The binder covers a surface of the head decoration protein from Gracilinema caldarium that is made mostly of loops and strands. One loop presents a histidine and two prolines, the adjoining strands offer hydrophobic side chains, and another loop carries a pair of aspartates.

Target sequence: MNAVLGTIDYGASSVISAIHPPVIKTMKAKTNNGTLAAGLVVAEDSAGDIVAYNPGGTAPLNEAVGVLVQDCDTTTDDGALVLRHGTVVLGKLKVGTSAPDADDLAALEALGIFAVAGK

The starting design is a 77-residue helical minibinder: MTEKKLKQLFQLVLYWYKRTLELAEKNEGGLSKYYEKIAEAQYEEMQELIERYKDDPKKKQIVEESEKEIEEIKHHH

Structure prediction before any mutation:
């Protein structure tokens, strides 16, 4: 399978790079927190629910746990698909509404998540 | 999670489980063992998904088909 993954529809686009096999975990998202887009770097809040990673926030919101693989509509979906380990397409990543900076990438690398140039 | 999204997720996990086992077989020593550990994590995620959705009557067929397929992949390798 390549970035298209045949005709499989993952919503917006594939975040997973094929360079390394991914480890994906379905995790509970904070309800009524809008739509979280594929590629968003995520953290867990104090209840353990997936929210957007905020490096300028307070713990645990400033502690990345992974990258969202699929759009998650937090009002209707019962789980967020989070890549916990593997490679991701750099151009697809978001921290909040921005591209990740060097510190964000280092935080992901500490988890075994490596952003690579993708097509 | 809708039935369509769940099917896509199962197909994604099954694809990478099979691919990861192939990488383990293709390599030797520590790299082979590394890929085996990744495949174990993927298998564990599949078992968690099966457990989460096995009692949902709308998703029962997808769960049963995916459970059969991951066991066939595991047994073959």
């Amino acid at each position: 399978m390549n970035a298209v993954l045949g005709t499989i529809d993952y919503g917006a686009s594939s975040v997973i790079s094929a360079i390394h096999p991914p480890v994906i975990k379905t995790m509970k998202a904070k309800t009524n927190n809008g739509t979280l887009a594929a590629g968003l770097v995520v953290a867990e809040d104090s209840a353990g629910d997936i929210v957007a990673y905020n490096p300028g926030g307070t713990a645990p919101l400033n502690e990345a746990v992974g990258v969202l693989v699929q759009d998650c509509d937090t009002t209707t979906d019962d789980g967020a698909l989070v890549l916990r380990h593997g490679t991701v397409v750099l151009g697809k990543l978001k921290v909040g509404t921005s591209a990740p900076d060097a510190d964000d990438l280092a935080a992901l690398e500490a988890l075994g998540i490596f952003a690579v140039a993708g097509k | 999670m809708t039935e369509k999204k769940l099917k896509q997720l199962f197909q994604l996990v099954l694809y990478w489980y099979k691919r990861t086992l192939e990488l383990a077989e293709k390599n030797e020593g520590g790299l082979s063992k590394y890929y085996e550990k990744i495949a174990e994590a993927q298998y564990e995620e599949m078992q968690e998904l099966i457990e989460r959705y096995k009692d949902d009557p709308k998703k029962k067929q997808i769960v049963e088909e995916s459970e059969k397929e991951i066991e066939e992949i595991k047994h073959h390798h």

The binder's first helix runs from the target's acidic loop (Asp77, Asp78) across its strands (Ile24, Leu81) to its proline loop (His20, Pro21, Pro22). The second helix follows the target from His20 to Thr26. All structures and outcomes here are computed rather than measured, so real binding may differ.

## Mutant 1

Three edits together, leucine 12 to tyrosine, tryptophan 16 to isoleucine and glutamate 48 to aspartate, are predicted to diminish binding sharply. Originally, binder Leu12 rests on target Ile16 and Ile24, Trp16 covers target Ala18, Pro21 and Pro22, and Glu48 pairs with target Lys25. The mutant cannot be placed reliably. Losing the broad tryptophan ring is a plausible cause, though no edit is tested alone. The starting sequence remains the working design.

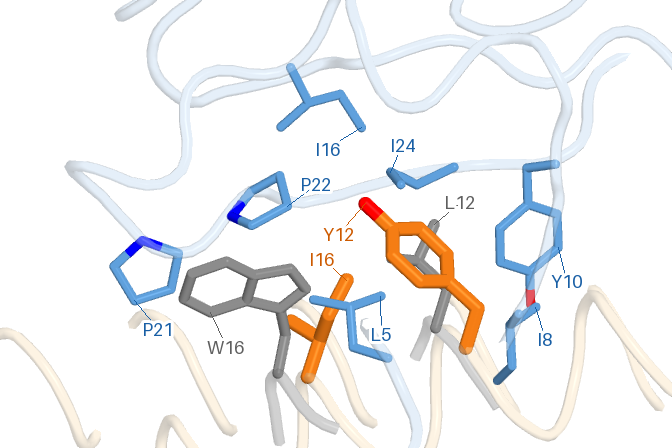
Leucine 12 to tyrosine and tryptophan 16 to isoleucine near target Ile16, Pro21 and Ile24, with old side chains gray, new ones orange and target residues blue. Here and below, any dashes link polar atoms that lie close in one sampled model; the text follows the consensus of the predictions, so the two can differ.

## Mutant 2

Changing isoleucine 38 to leucine and glutamate 48 to alanine is computed to be strongly unfavorable. Binder Ile38 lies against target His20 and Val23, whereas leucine meets target Pro21 instead. Ala48 gives up the salt bridge to target Lys25, and binder Lys5 loses its bridge to target Asp77. Leucine and isoleucine are isomers, so the position of the branch may matter.

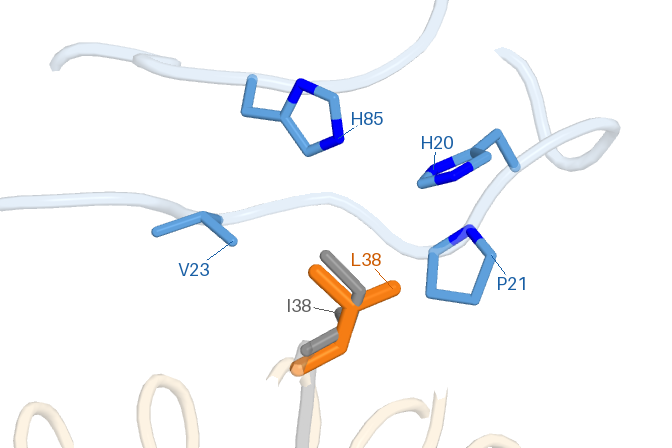
Isoleucine 38 to leucine beside target His20, Pro21 and Val23.

## Mutant 3

For lysine 5 to glutamine, glutamine 8 to arginine and tyrosine 34 to lysine, the predicted effect is very negative. In the working design, Lys5 pairs with target Asp77, Gln8 grazes target Tyr10 and Gln70, and Tyr34 hydrogen-bonds to target His20 and His85. No dependable complex emerges, perhaps because a charge pair and an aromatic anchor go together.

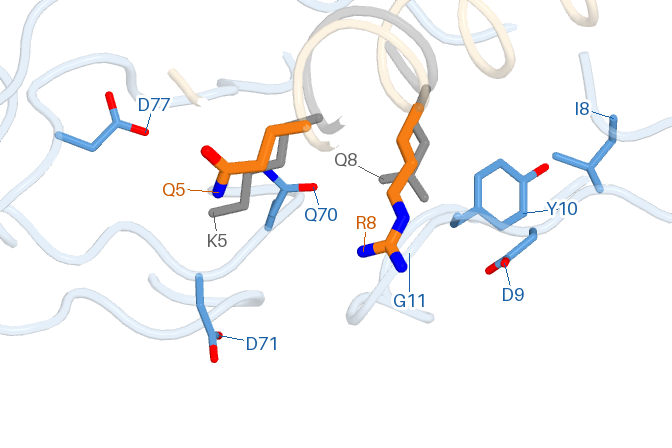
Lysine 5 to glutamine and glutamine 8 to arginine near target Tyr10, Gln70 and Asp77.

## Mutant 4

Leucine 9 to valine, with threonine 20 to isoleucine, is predicted to diminish binding greatly. Both sit in the first helix, where Leu9 contacts target Leu81 and Thr20 contacts target Pro21. The shorter valine may not reach its partner, and it favors helices less than leucine does, but the mutant's placement is too uncertain to confirm a cause.

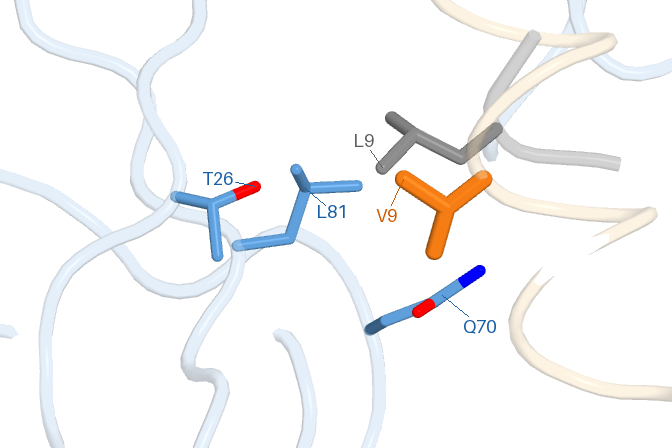
Leucine 9 to valine near target Thr26 and Leu81.

## Mutant 5

In the second helix, glutamate 48 to lysine and leucine 49 to alanine are predicted to boost binding. The local contacts do not explain this: binder Lys48 puts a like charge near target Lys25 in place of a salt bridge, and position 49 only brushes target Thr26 either way. Elsewhere, binder Met1 gains contacts with target Asp77, Gly79 and Leu81, which may offset binder Glu45's lost hydrogen bonds to target Thr26. This mutant becomes the working design.

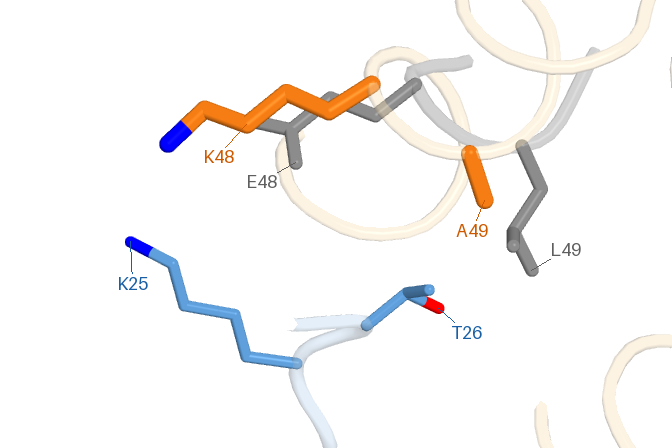
Glutamate 48 to lysine and leucine 49 to alanine beside target Lys25 and Thr26.

## Mutant 6

The predicted effect of methionine 1 to tryptophan and leucine 9 to tryptophan is strongly negative. Binder Met1 lies on target Gly79 and Leu81, while its replacement moves to target Thr26 and Asp77. Binder Trp9 still meets target Leu81, but binder Ala41 leaves target Val23. Two bulky rings may change how the helices seat.

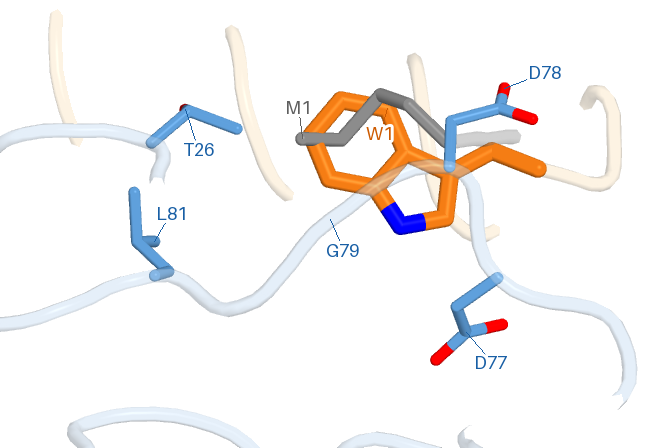
Methionine 1 to tryptophan among target Thr26, Asp77, Gly79 and Leu81.

## Mutant 7

Tyrosine 34 to arginine and tyrosine 35 to arginine are computed to be highly unfavorable as a pair. Binder Tyr34's hydrogen bonds to target His20 and His85 vanish, as does Tyr35's packing against target Pro21. Both arginines merely skim the loop, suggesting that flexible, charged chains are poor substitutes for rings here.

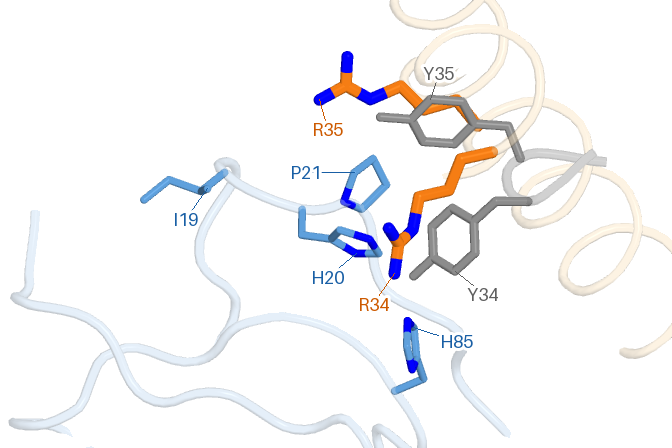
Tyrosines 34 and 35 to arginine near target His20, Pro21 and His85.

## Mutant 8

Editing methionine 1 to tyrosine and tyrosine 53 to threonine is predicted to diminish binding. The new Tyr1 settles on target Thr26, giving up methionine's contacts with target Gly79 and Leu81. Binder Tyr53 also leans on target Thr26, but the smaller threonine finds no lasting partner. The binder shifts, and its Lys5 loses the salt bridge to target Asp77.

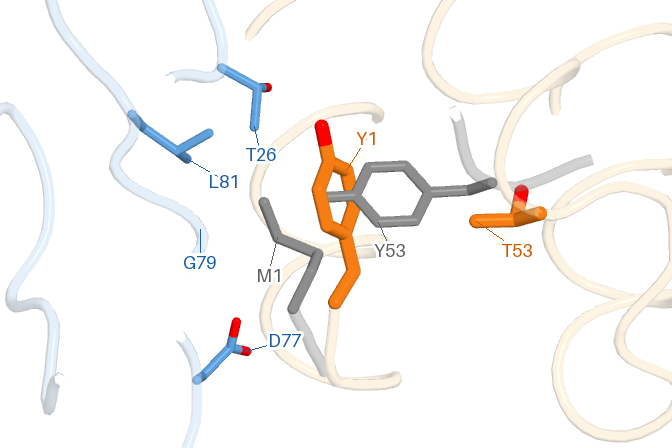
Methionine 1 to tyrosine and tyrosine 53 to threonine near target Thr26, Asp77 and Leu81.

## Mutant 9

With tryptophan 16 to isoleucine and glutamate 45 to tryptophan, the predicted effect is severely negative. The edits remove the ring covering the target's prolines and add bulk where binder Glu45 meets target Ile24 and Lys25. No trustworthy arrangement results. Both mutants with isoleucine at position 16 fare badly, which implicates that edit without isolating it.

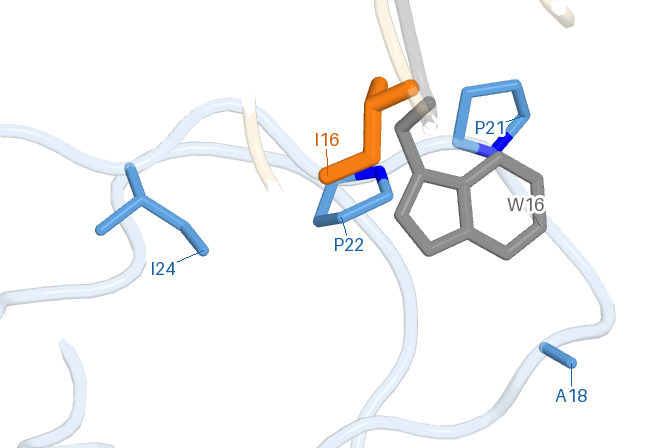
Tryptophan 16 to isoleucine, overlaid on the earlier design's pose, near target Ala18, Pro21 and Pro22.

## Mutant 10

The combination of lysine 5 to glutamine, leucine 23 to glutamate and tyrosine 34 to lysine is computed to be very unfavorable. In the working design, Lys5 engages both target Asp77 and the backbone of target Asp71, while Leu23 lightly touches target Pro21. As in mutant 3, the binding mode is unresolved, so suspicion falls on the shared edits at binder positions 5 and 34.

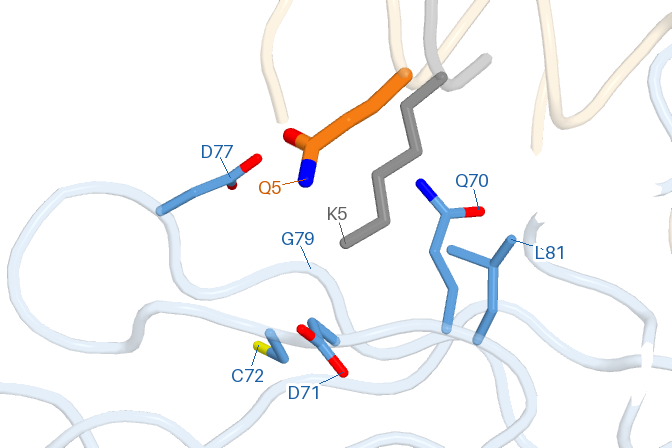
Lysine 5 to glutamine near target Asp71 and Asp77.

## Mutant 11

Leucine 9 to serine and glutamine 42 to arginine are predicted to diminish binding substantially. Binder Leu9 offers target Leu81 a hydrophobic partner, a role that suits small, polar serine poorly. Binder Gln42 hydrogen-bonds to the backbone of target Pro22, where arginine may be too long. Both explanations are tentative, since the mutant has no well-defined position on the target.

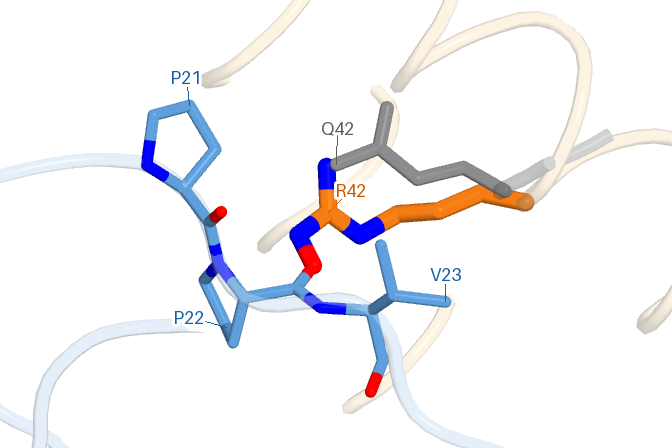
Glutamine 42 to arginine beside target Pro21, Pro22 and Val23.

## Mutant 12

The predicted effect of lysine 5 to alanine with leucine 12 to isoleucine is negative. Alanine cannot make lysine's polar bonds to target Asp71 and Asp77, and only grazes target Leu81. At binder position 12, packing against target Ile24 fades to a glancing touch. The first helix appears to loosen at both sites.

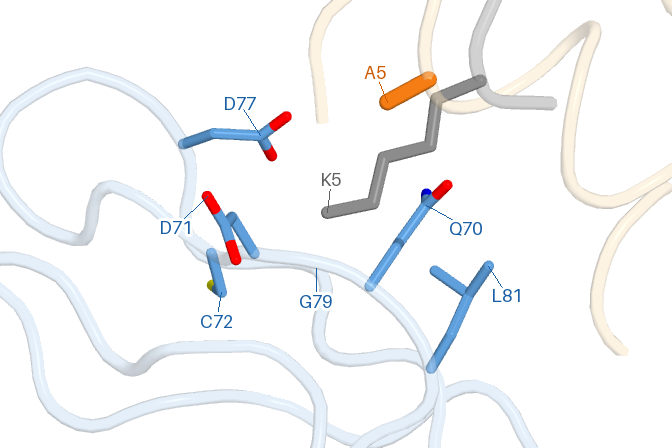
Lysine 5 to alanine near target Asp71, Asp77 and Leu81.

## Mutant 13

Valine 13 to asparagine, leucine 23 to isoleucine and arginine 52 to lysine are together computed to be favorable. Binder Ile23 sits against target Pro21, which leucine scarcely reaches. Asn13 brushes target Ile24, and Lys52 drops arginine's contact with target Thr26. The binder also shifts, so that its Thr2 hydrogen-bonds to target Asp77 while its Met1 leaves target Gly79 and Leu81. The gain could reflect the new packing or this reseating. All three edits enter the working design.

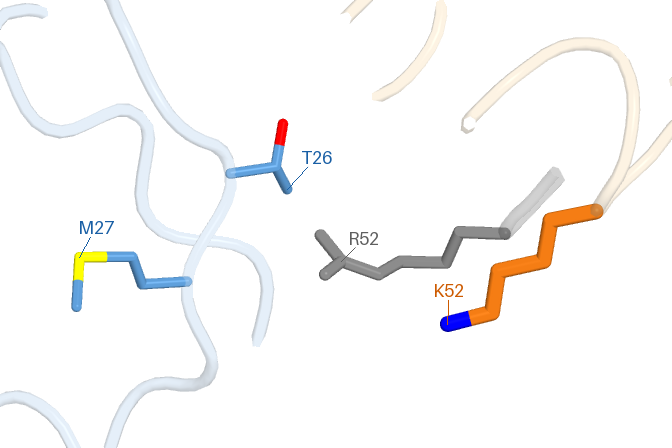
Arginine 52 to lysine near target Thr26 and Met27.

## Mutant 14

Tyrosine 15 to glutamate plus glutamate 45 to leucine is predicted to diminish binding markedly. Binder Tyr15 rests on target Tyr10, whereas glutamate makes no persistent contact. Binder Leu45 still lies along target Lys25, but its hydrocarbon side chain cannot keep glutamate's hydrogen bonds to target Thr26. Either loss could contribute.

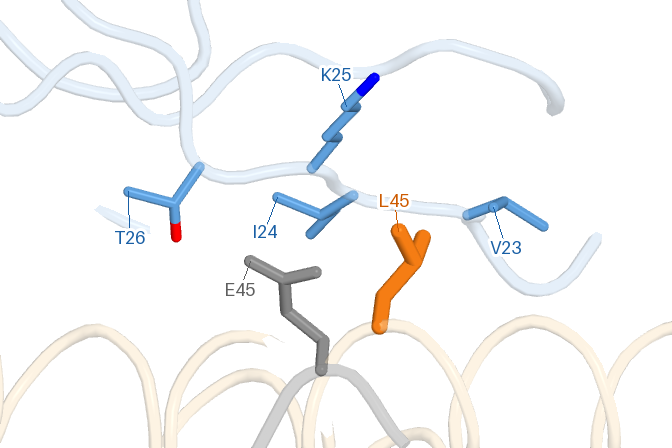
Glutamate 45 to leucine beside target Lys25 and Thr26.

## Mutant 15

For tyrosine 35 to tryptophan and serine 66 to glycine, the predicted effect is positive. Tyrosine contacts target Pro21, while the larger tryptophan spans target His20 as well. In the binder's third helix, Gly66 comes just within reach of target Leu5, and neighboring Glu65 gains a hydrogen bond to target Asn2. Wider coverage of the loop is a plausible reason, though the edits are not separated. The working design takes both.

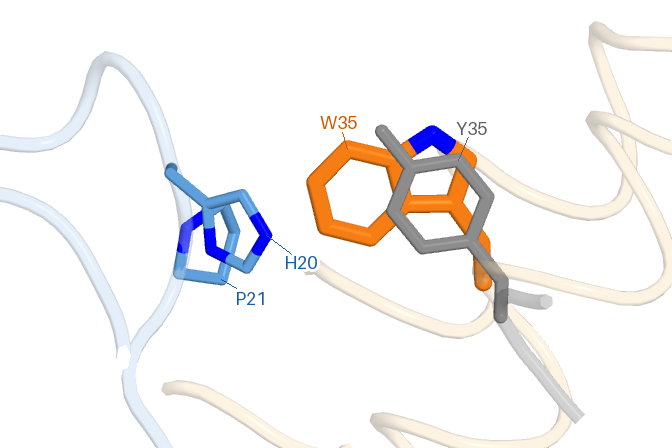
Tyrosine 35 to tryptophan beside target His20 and Pro21.

## Mutant 16

Changing glutamate 45 to aspartate and glutamate 65 to alanine is computed to be roughly neutral. Binder Asp45 keeps the hydrogen bonds to target Thr26, so a shorter carboxylate seems sufficient. Binder Ala65 loses the bond to target Asn2 but still touches target Val4 and Leu5, suggesting that this bond adds little. Neither edit is carried forward.

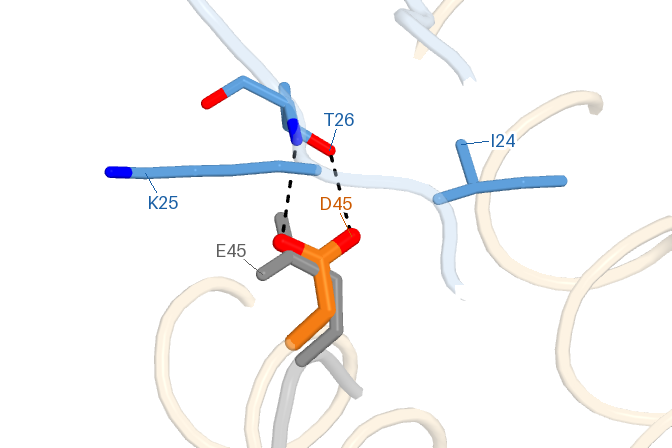
Glutamate 45 to aspartate beside target Lys25 and Thr26.

## Mutant 17

Leucine 14 to glycine and glutamine 42 to arginine have a large negative predicted effect. Glycine removes the side chain that meets target Ile8 and may destabilize the first helix. Arginine again replaces the glutamine that bonds to the backbone of target Pro22. As in mutant 11, no reliable complex is found, although in each case the other edit could be responsible.

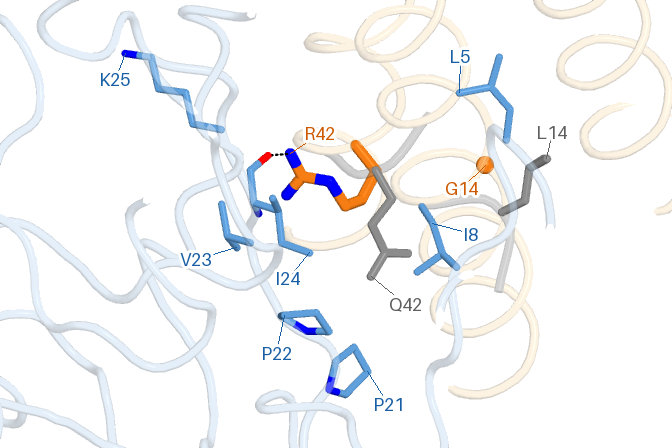
Glutamine 42 to arginine and leucine 14 to glycine with target Ile8, Pro22 and Val23.

## Mutant 18

Tyrosine 15 to phenylalanine, paired with isoleucine 38 to methionine, is predicted to diminish binding steeply. Binder Phe15 preserves the contacts with target Asp9 and Tyr10. Met38 keeps target His20 but loses target Val23, and binder Tyr34 no longer bonds to target His85. Alongside mutant 2, this suggests that position 38 needs isoleucine's shape as well as its hydrophobicity.

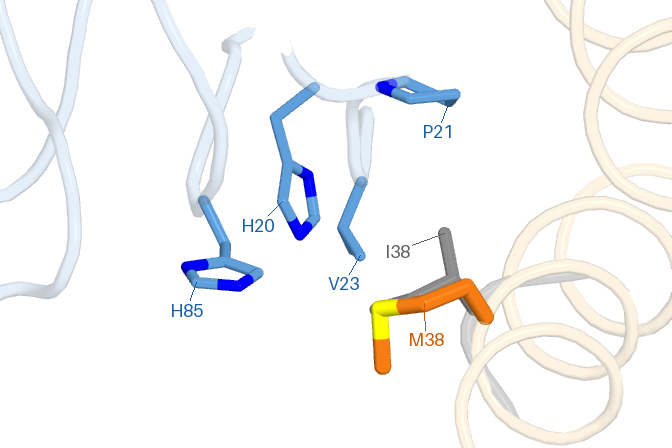
Isoleucine 38 to methionine among target His20, Val23 and His85.

## What the predictions favor

The best design overall is mutant 15: MTEKKLKQLFQLNLYWYKRTLEIAEKNEGGLSKYWEKIAEAQYEEMQKAIEKYKDDPKKKQIVEEGEKEIEEIKHHH

It carries glutamate 48 to lysine, leucine 49 to alanine, valine 13 to asparagine, leucine 23 to isoleucine, arginine 52 to lysine, tyrosine 35 to tryptophan and serine 66 to glycine. Its interface is modelled with confidence, and it is predicted to bind far better than the starting design.

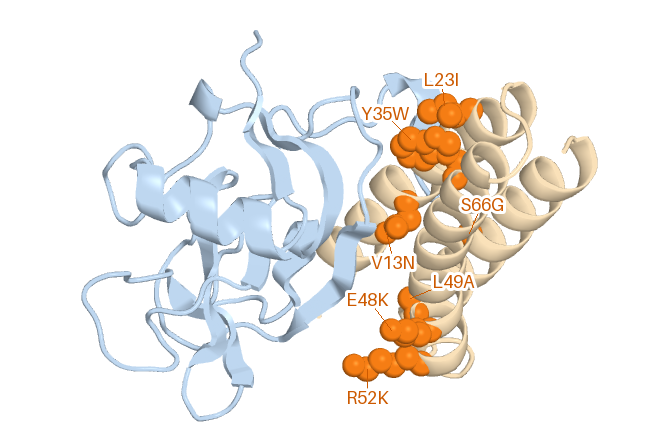
The final complex, with the target pale blue, the binder pale orange and side chains that differ from the start as orange spheres.

Because every mutant combines edits, preferences at single positions remain inferences. Around the target's proline loop, the predictions favor broad rings and closely fitted hydrophobic side chains: tryptophan at binder positions 16 and 35, and isoleucine at 23 and 38. They also favor Tyr34 for bonding to target His20 and His85, and Gln42 for the backbone of target Pro22.

Along the binder's first helix, they favor leucine at 9, 12 and 14, facing target Leu81, Ile24 and Ile8 respectively, with an aromatic ring at 15 against target Tyr10 and lysine at 5 near target Asp71 and Asp77. Binder position 45 appears to accept either carboxylate for bonding to target Thr26, while a salt bridge from position 48 to target Lys25 seems dispensable.

The predictions argue against replacing the interface rings with charged or smaller side chains, shrinking the contacting leucines, adding bulky aromatics at binder positions 1, 9 or 45, and placing arginine at 42. Even conservative swaps at 12 and 38 accompany predicted losses, so this surface appears to favor side chains that match it in shape as well as chemistry.